# Editing a nanobody against an HPt domain-containing protein

A phenylalanine sits on a helix near the N-terminus of our target, an HPt domain-containing protein from Pseudomonadota. Its ring lies among small and branched hydrophobic side chains, beside a second helix that carries several charges. The binder is a nanobody aimed at this surface.

Target sequence: MQEIFLEIAETIEQLCELTKRWTAHEDIPKSQQHECRTLGRELHKIGGESLMREAFYVARGRNPAASVIQCYWDNIGDWRW

Starting nanobody: EVQLVESGGGLVQPGGSLRLSCAASGGTLSGSLTGWFRQAPGKEREFVAAIISRSGFTAYADSVKGRFTISADNSKNTAYLQMNSLKPEDTAVYYCAKYEFGGSEDWGQGTLVTVSS

A model of the two together, with the target as the first chain:
């Protein structure tokens, strides 16, 4: 079944959609900070730290300002390396 | 355009091993979700294993955990499926697939693995 491919792709695309208009000037709304953290927990449940890292790379590749995801994913596993 | 070519299939006895290769051209595997699927006659195609080599992510179907290992060699733009302790129920056409995030799936043509005495 392709269900795992679809689940991964959909979750990563949700992260990219959330972060696509973030700017380097900060002030990310609290609701978006929470949503970002929720997606991080979902990614961790699906594929652990390695999937979180890949999702981060994809989001940052589309918008460099998405690098601040790192701040909202603190203490979700040891996702950083 | 991305093309995927599988190789390494063949006839093997139960308990034997095979290593499948999936060579990619026209695109890289390192930042995409690459996987192996298989389809036995009269059955739906089923997931076997997946990798994202850039991040180290791997996943396996329960039926192959502990027996199959997926890996990739980014310098050769090739993914591998090492299949050990093969059983007759592993008999199928094995397909390599690549999913580009935000894009499309690409599939190879398949390589036949037959596990029989």
């Amino acid at each position: 079944m392709q269900e795992i491919f679809l689940e991964i792709a959909e979750t990563i695309e949700q992260l990219c959609e959330l972060t696509k208009r973030w700017t380097a000037h900060e002030d990310i709304p609290k609701s978006q900070q929470h949503e970002c953290r929720t997606l991080g927990r979902e990614l961790h449940k699906i594929g652990g730290e390695s999937l979180m890292r890949e999702a981060f790379y994809v989001a940052r590749g589309r918008n460099p300002a998405a690098s601040v995801i790192q701040c909202y994913w603190d203490n979700i596993g040891d996702w950083r390396w | 355009e991305v093309q995927l070519v599988e190789s390494g299939g063949g006839l093997v006895q139960p308990g034997g091993s095979l290593r499948l290769s999936c060579a990619a051209s026209g695109g890289t595997l390192s930042g995409s979700l690459t996987g192996w699927f298989r389809q036995a006659p009269g059955k739906e195609r089923e997931f076997v294993a997946a990798i994202i080599s850039r991040s180290g992510f791997t996943a396996y179907a329960d039926s192959v955990k502990g027996r199959f290992t997926i890996s990739a060699d980014n310098s050769k733009n090739t993914a591998y499926l090492q299949m050990n302790s093969l059983k007759p129920e592993d008999t199928a056409v094995y397909y390599c697939a690549k999913y580009e995030f935000g894009g499309s799936e690409d599939w190879g043509q398949g390589t036949l693995v037959t596990v029989s005495s």

Every structure and every change in binding described here is computed, not measured. Residues are numbered sequentially along each chain, with no antibody numbering scheme.

In the starting design, the binder's Leu33, Phe37, Phe47 and Tyr99 gather around that ring, the target's Phe5. CDR2 lies along the second helix, where binder Arg54 forms a salt bridge with target Glu54, and the CDR3 backbone hydrogen bonds to target Glu13 and Arg62. Each variant is built from, and compared with, the best design so far, called the parent.

## Thr34Ile

For Thr34Ile, in CDR1, the predicted effect on binding is neutral. The threonine only grazes target Phe5. Isoleucine keeps its branched shape while giving up the hydroxyl, but the variant's pose is too uncertain to say what it touches. The parent stays.

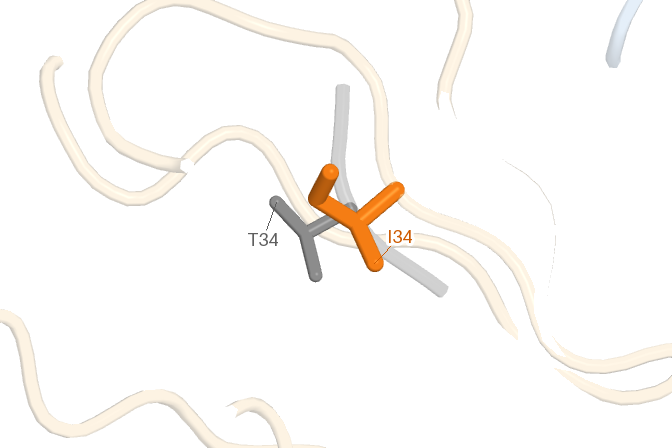
Thr34Ile, with the old side chain in gray and the new in orange; target residues are blue in the close-ups, but none is near enough to appear here. Each close-up shows one of several predicted models, with close polar atoms joined by dashes; a bond that most other predictions lack is treated as absent in the text.

## Leu29Phe+Glu105Ile

The Leu29Phe+Glu105Ile form of the binder is predicted to grip the target more tightly. Position 29, in CDR1, makes no consistent contact as either residue. In CDR3, Glu105 also lacks a steady partner, whereas Ile105 rests against target Phe5.

Trading a charge for a hydrocarbon beside an aromatic ring is a plausible source of the gain, though neither edit is tested alone. Both carry forward into the new parent.

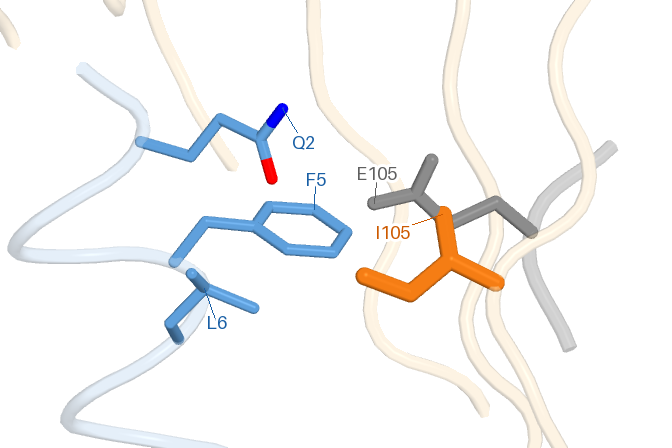
Glu105Ile, shown with target Gln2, Phe5 and Leu6.

## Ala97Ser

Ala97Ser roughly matches the parent in predicted binding. At the base of CDR3, alanine and serine alike just brush target Phe5. The contact is probably too marginal for an added hydroxyl to matter much, and Ala97 stays.

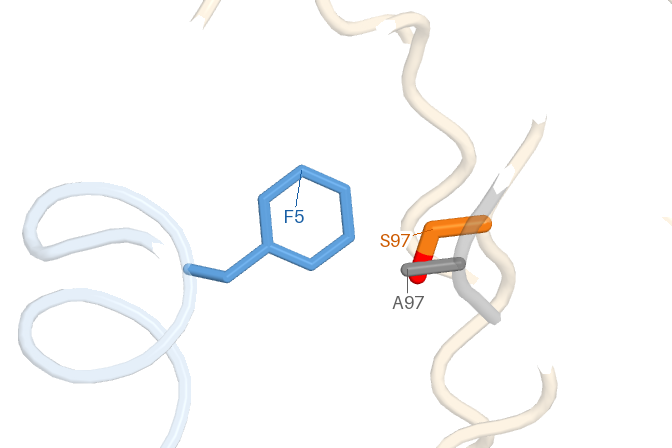
Ala97Ser, shown with target Phe5.

## Ser55Thr

The modelling suggests that Ser55Thr enhances recognition of the target. This CDR2 serine hydrogen bonds to the backbone of target Ser50 and lies against target Glu54. Threonine keeps both interactions and also packs against the target's Ser50, Arg53 and Tyr57.

The extra methyl group seems to improve the fit along the helix without costing the hydroxyl its partner. This variant becomes the parent.

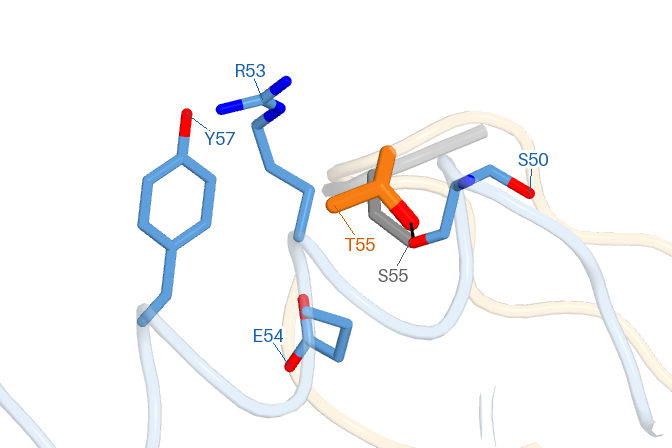
Ser55Thr, shown with target Ser50, Arg53, Glu54 and Tyr57.

## Phe101Leu

After Phe101Leu, the binder is expected to show a large loss in affinity. The CDR3 phenylalanine touches target Ile12, Glu54 and Val58, and its backbone hydrogen bonds to target Arg62. Leucine keeps Ile12 and Val58 and adds target Ala9, but loses Glu54 and the hydrogen bond.

Hydrophobicity alone appears insufficient here: the broad, flat ring may be what spans the two helices and positions the loop. Phe101 stays.

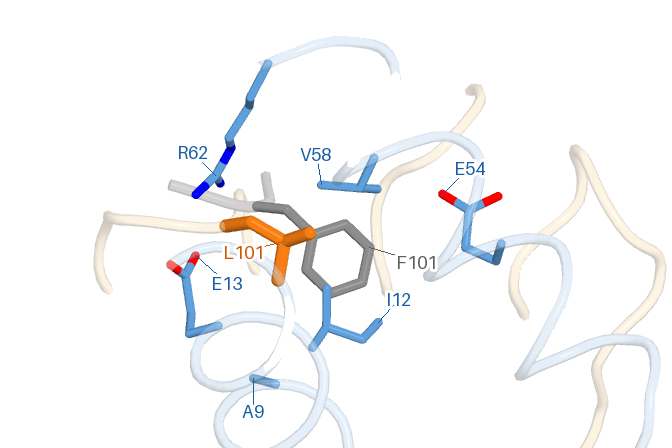
Phe101Leu, shown with target Ala9, Ile12, Glu13, Glu54, Val58 and Arg62.

## Ile52Asp

Once Ile52Asp is made, the predicted interaction is severely undermined. Ile52, in CDR2, leans on target Glu54, and the aspartate variant has no reliable pose. A likely reason is that a charged group, costly to strip of water, replaces a nonpolar packing surface, here next to another negative charge. The edit is dropped.

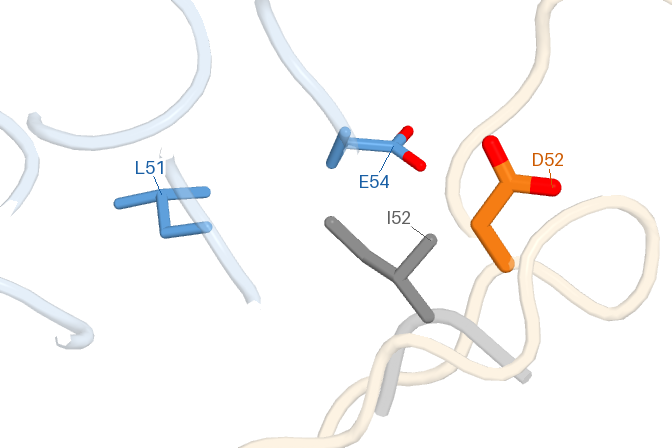
Ile52Asp, shown with target Leu51 and Glu54.

## Arg54Thr+Phe57Leu

The computed verdict on Arg54Thr+Phe57Leu, both in CDR2, is strongly unfavorable. Binder Arg54 has a salt bridge to target Glu54 and lies against target Tyr57; threonine offers only a hydrogen bond to the glutamate. Binder Phe57 covers target Ile8, Gly47, Ser50 and Leu51, of which leucine retains just Gly47.

The binder's Leu33, Ile52 and Thr55 also lose interactions, and new ones from Tyr99, Phe101 and Gly102 in CDR3 evidently do not compensate. This pair cannot tell us how much each edit costs, and neither is kept.

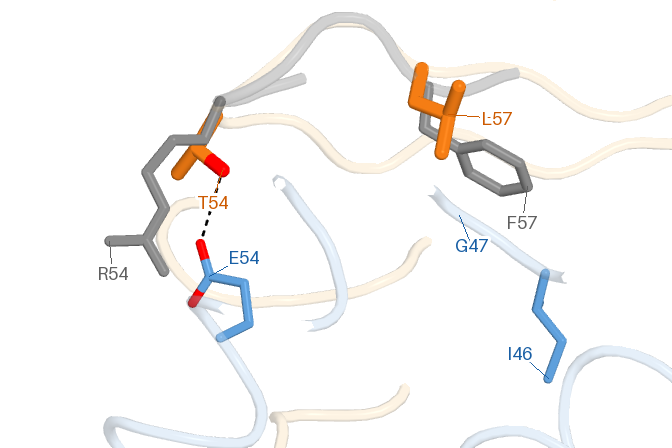
Arg54Thr+Phe57Leu, with the old binder laid onto the new pose, shown with target Ile46, Gly47 and Glu54.

## Tyr99Ile

The Tyr99Ile binder is predicted to hold the target about as tightly as the parent does. The CDR3 tyrosine packs against target Phe5 and Ala9 and hydrogen bonds to target Glu13. Isoleucine keeps only Phe5, while binder Ala97 settles against that ring and binder Phe101 picks up Ala9.

The hydrogen bond therefore looks dispensable, provided that hydrophobic contact is maintained. With no clear gain, Tyr99 stays.

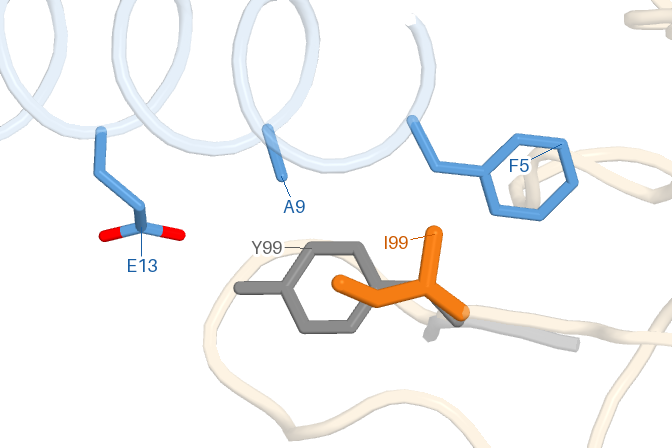
Tyr99Ile, shown with target Phe5, Ala9 and Glu13.

## Ile52Arg

Ile52Arg falls far below the parent in predicted binding. A positive charge might seem a natural partner for target Glu54, which the isoleucine touches, yet no dependable pose emerges. Since both charge signs fare badly, the position probably calls for compact nonpolar packing. Ile52 is retained.

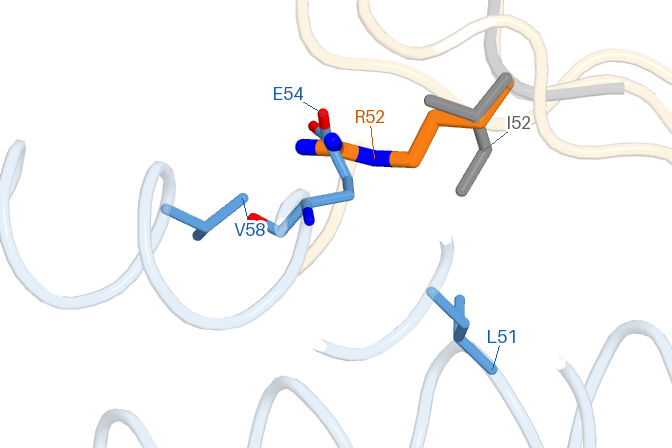
Ile52Arg, laid onto the parent's pose, shown with target Leu51, Glu54 and Val58.

## Phe101Lys

The modelling indicates that Phe101Lys greatly hinders recognition. The ring's contacts with target Ile12, Glu54 and Val58 vanish, as does the backbone hydrogen bond, leaving lysine only skimming target Arg62. Binder Phe57 also loses touch with target Ser50.

A flexible, charged chain is presumably a poor substitute for a ring on this largely hydrophobic patch, especially near an arginine. The parent is unchanged.

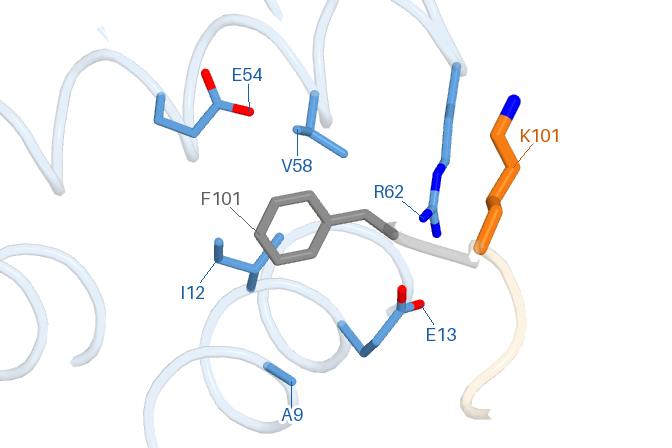
Phe101Lys, shown with target Ala9, Ile12, Glu13, Glu54, Val58 and Arg62.

## Leu33Arg+Phe57Tyr

With Leu33Arg+Phe57Tyr, predicted affinity drops steeply. In the parent, Leu33 in CDR1 sits against target Phe5 and Ile8, and binder Phe57 against target Ile8, Gly47, Ser50 and Leu51. The variant cannot be placed with confidence.

Arginine would bring a charge into a hydrophobic cluster, and tyrosine's hydroxyl would need room and a partner. Either or both could be responsible, and both are discarded.

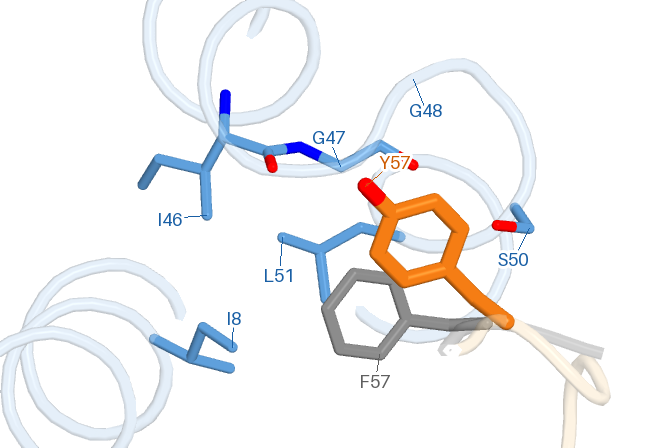
The Phe57Tyr edit, with the variant laid onto the parent's pose, shown with target Ile8, Ile46, Gly47, Gly48, Ser50 and Leu51.

## Glu100Asp

Making Glu100Asp strengthens the predicted interaction. Neither acid at this CDR3 position has a steady contact with the target. New packing appears elsewhere: binder Phe47 with target Gln2, binder Arg54 with target Glu54, and binder Ile105 with target Met1.

The shorter side chain may subtly change how the loop sits, but the contacts offer no direct explanation. Asp100 joins the parent.

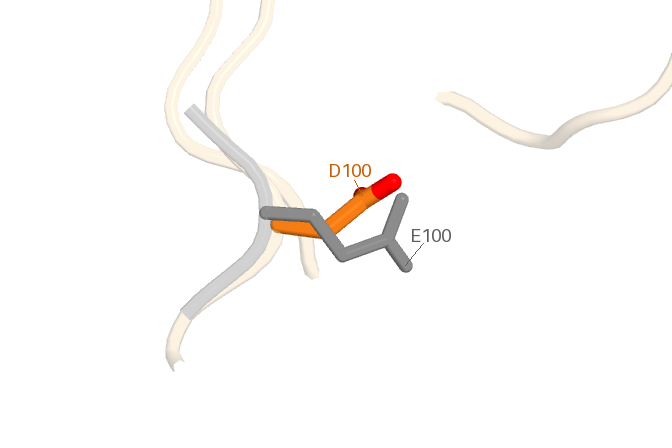
Glu100Asp, with no target residue close enough to be drawn.

## Phe57Leu

Evaluated on its own, Phe57Leu is predicted to be highly unfavorable. In the current parent, this CDR2 ring meets target Ile8, Gly47 and Ser50; with leucine, the pose is unresolved.

This edit can thus do serious damage without Arg54Thr, so the earlier pair tells us little about the binder's arginine. Leucine's branched shape may fit poorly where the flat ring lies. It is not adopted.

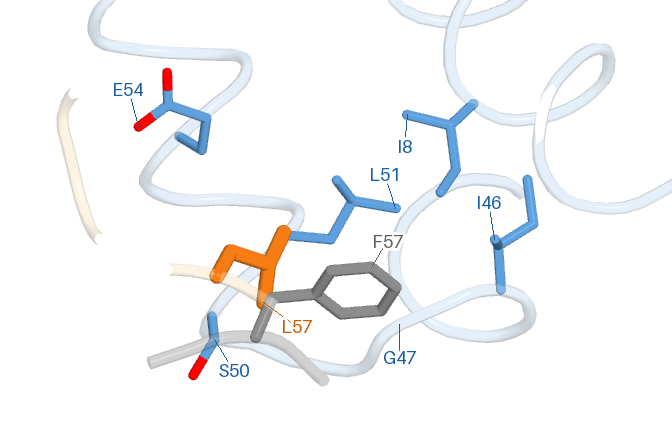
Phe57Leu, shown with target Ile8, Ile46, Gly47, Ser50, Leu51 and Glu54.

## Leu33Val

The Leu33Val form is expected to grip the target far less tightly. Leucine reaches both target Phe5 and Ile8, while the shorter valine reaches only Phe5. Binder Phe37 gains target Met1, but the binder's Phe47, Ala50 and Arg54 lose packing against target Gln2, Phe5 and Glu54, respectively.

Leucine's reach seems to help seat the surrounding interface in this pose, so Leu33 stays.

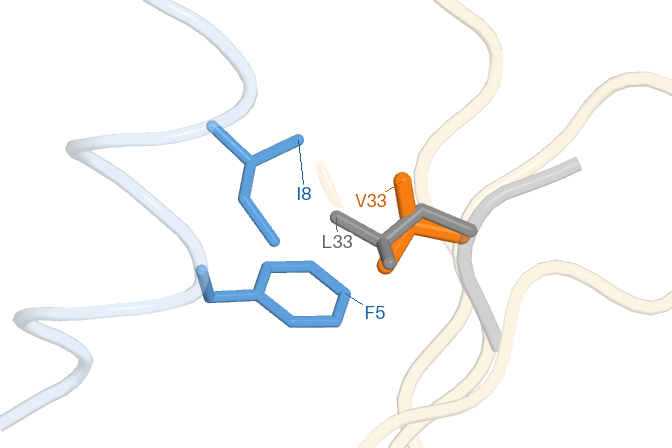
Leu33Val, shown with target Phe5 and Ile8.

## Phe57Ser

Phe57Ser outperforms the parent in predicted binding. The ring's packing against target Ile8, Gly47 and Ser50 gives way to a faint touch on Ser50, and the pose shifts. Binder Ile52 now reaches target Ser50 and Leu51, and binder Phe37 meets target Ile4. In exchange, binder Leu33 leaves target Ile8, binder Phe47 leaves target Gln2, and binder Thr55 loses its hydrogen bond to the target Ser50 backbone.

One reading is that serine is small enough to let the nanobody settle differently, while leucine neither replaces the ring nor clears the space. This variant is the new parent.

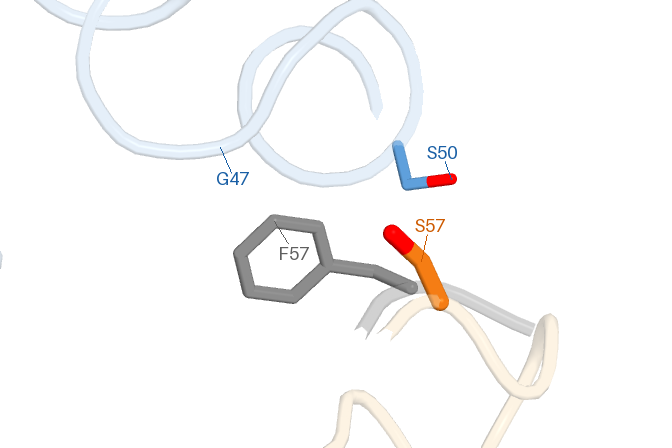
Phe57Ser, with the old binder laid onto the new pose, shown with target Gly47 and Ser50.

## Tyr99Asn

The modelling suggests that Tyr99Asn sharply impairs recognition. Tyr99 now packs against target Phe5, Ile8 and Ala9, and the asparagine variant yields no trustworthy pose. Given that isoleucine is tolerated in an earlier parent, the likely problem is a small polar amide on a surface that favors hydrophobic bulk. Tyr99 is kept.

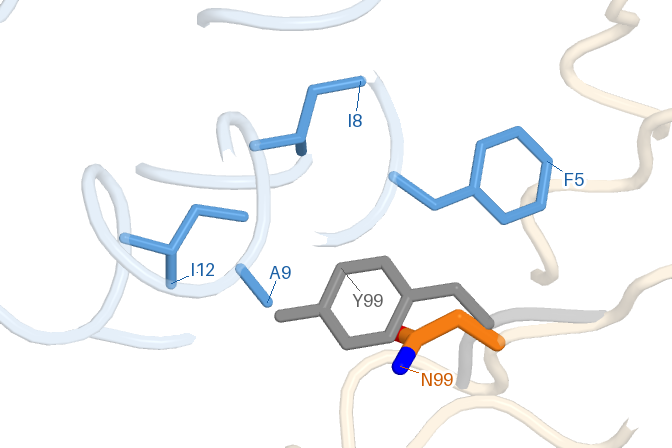
Tyr99Asn, laid onto the parent's pose, shown with target Phe5, Ile8, Ala9 and Ile12.

## What this target wants

The best design carries Leu29Phe+Ser55Thr+Phe57Ser+Glu100Asp+Glu105Ile. Its predicted binding is far better than the starting design's, and its interface is modelled with confidence.

Final nanobody: EVQLVESGGGLVQPGGSLRLSCAASGGTFSGSLTGWFRQAPGKEREFVAAIISRTGSTAYADSVKGRFTISADNSKNTAYLQMNSLKPEDTAVYYCAKYDFGGSIDWGQGTLVTVSS

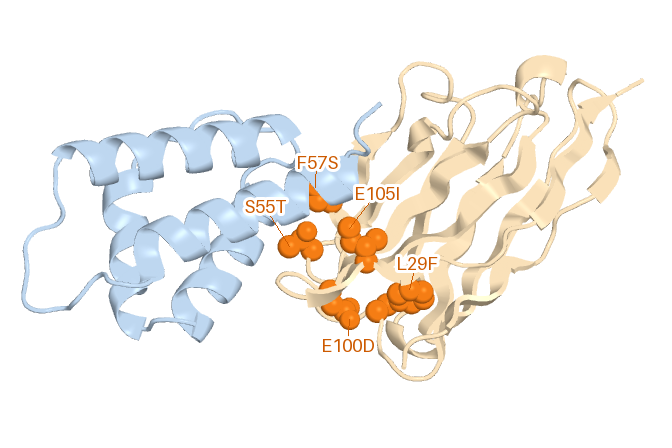
The whole final complex, with the target in pale blue, the binder in pale orange and side chains that differ from the start as orange spheres.

The predictions favor a hydrophobic enclosure for target Phe5, supplied by the binder's Leu33, Phe37, Ala50, Ala97, Tyr99 and Ile105. Position 33 does better with leucine than valine, and position 99 suits a sizable hydrophobic side chain, aromatic or branched.

Along the second helix, they favor a nonpolar Ile52 and an aromatic Phe101 in the binder, both ending up against target Leu51 and Glu54. Binder Thr55 offers a hydroxyl and packing to target Ser50. The salt bridge from binder Arg54 to target Glu54 and the backbone hydrogen bond from binder Gly102 to target Arg62 are also present, though neither is tested in isolation. Serine does best at binder position 57, with a shifted pose, and aspartate is preferred to glutamate at 100 for unclear reasons.

The choices to avoid, by these predictions, are charges at binder positions 52 and 101, a small polar residue at 99, a shortened side chain at 33, and leucine in place of phenylalanine at 57 or 101.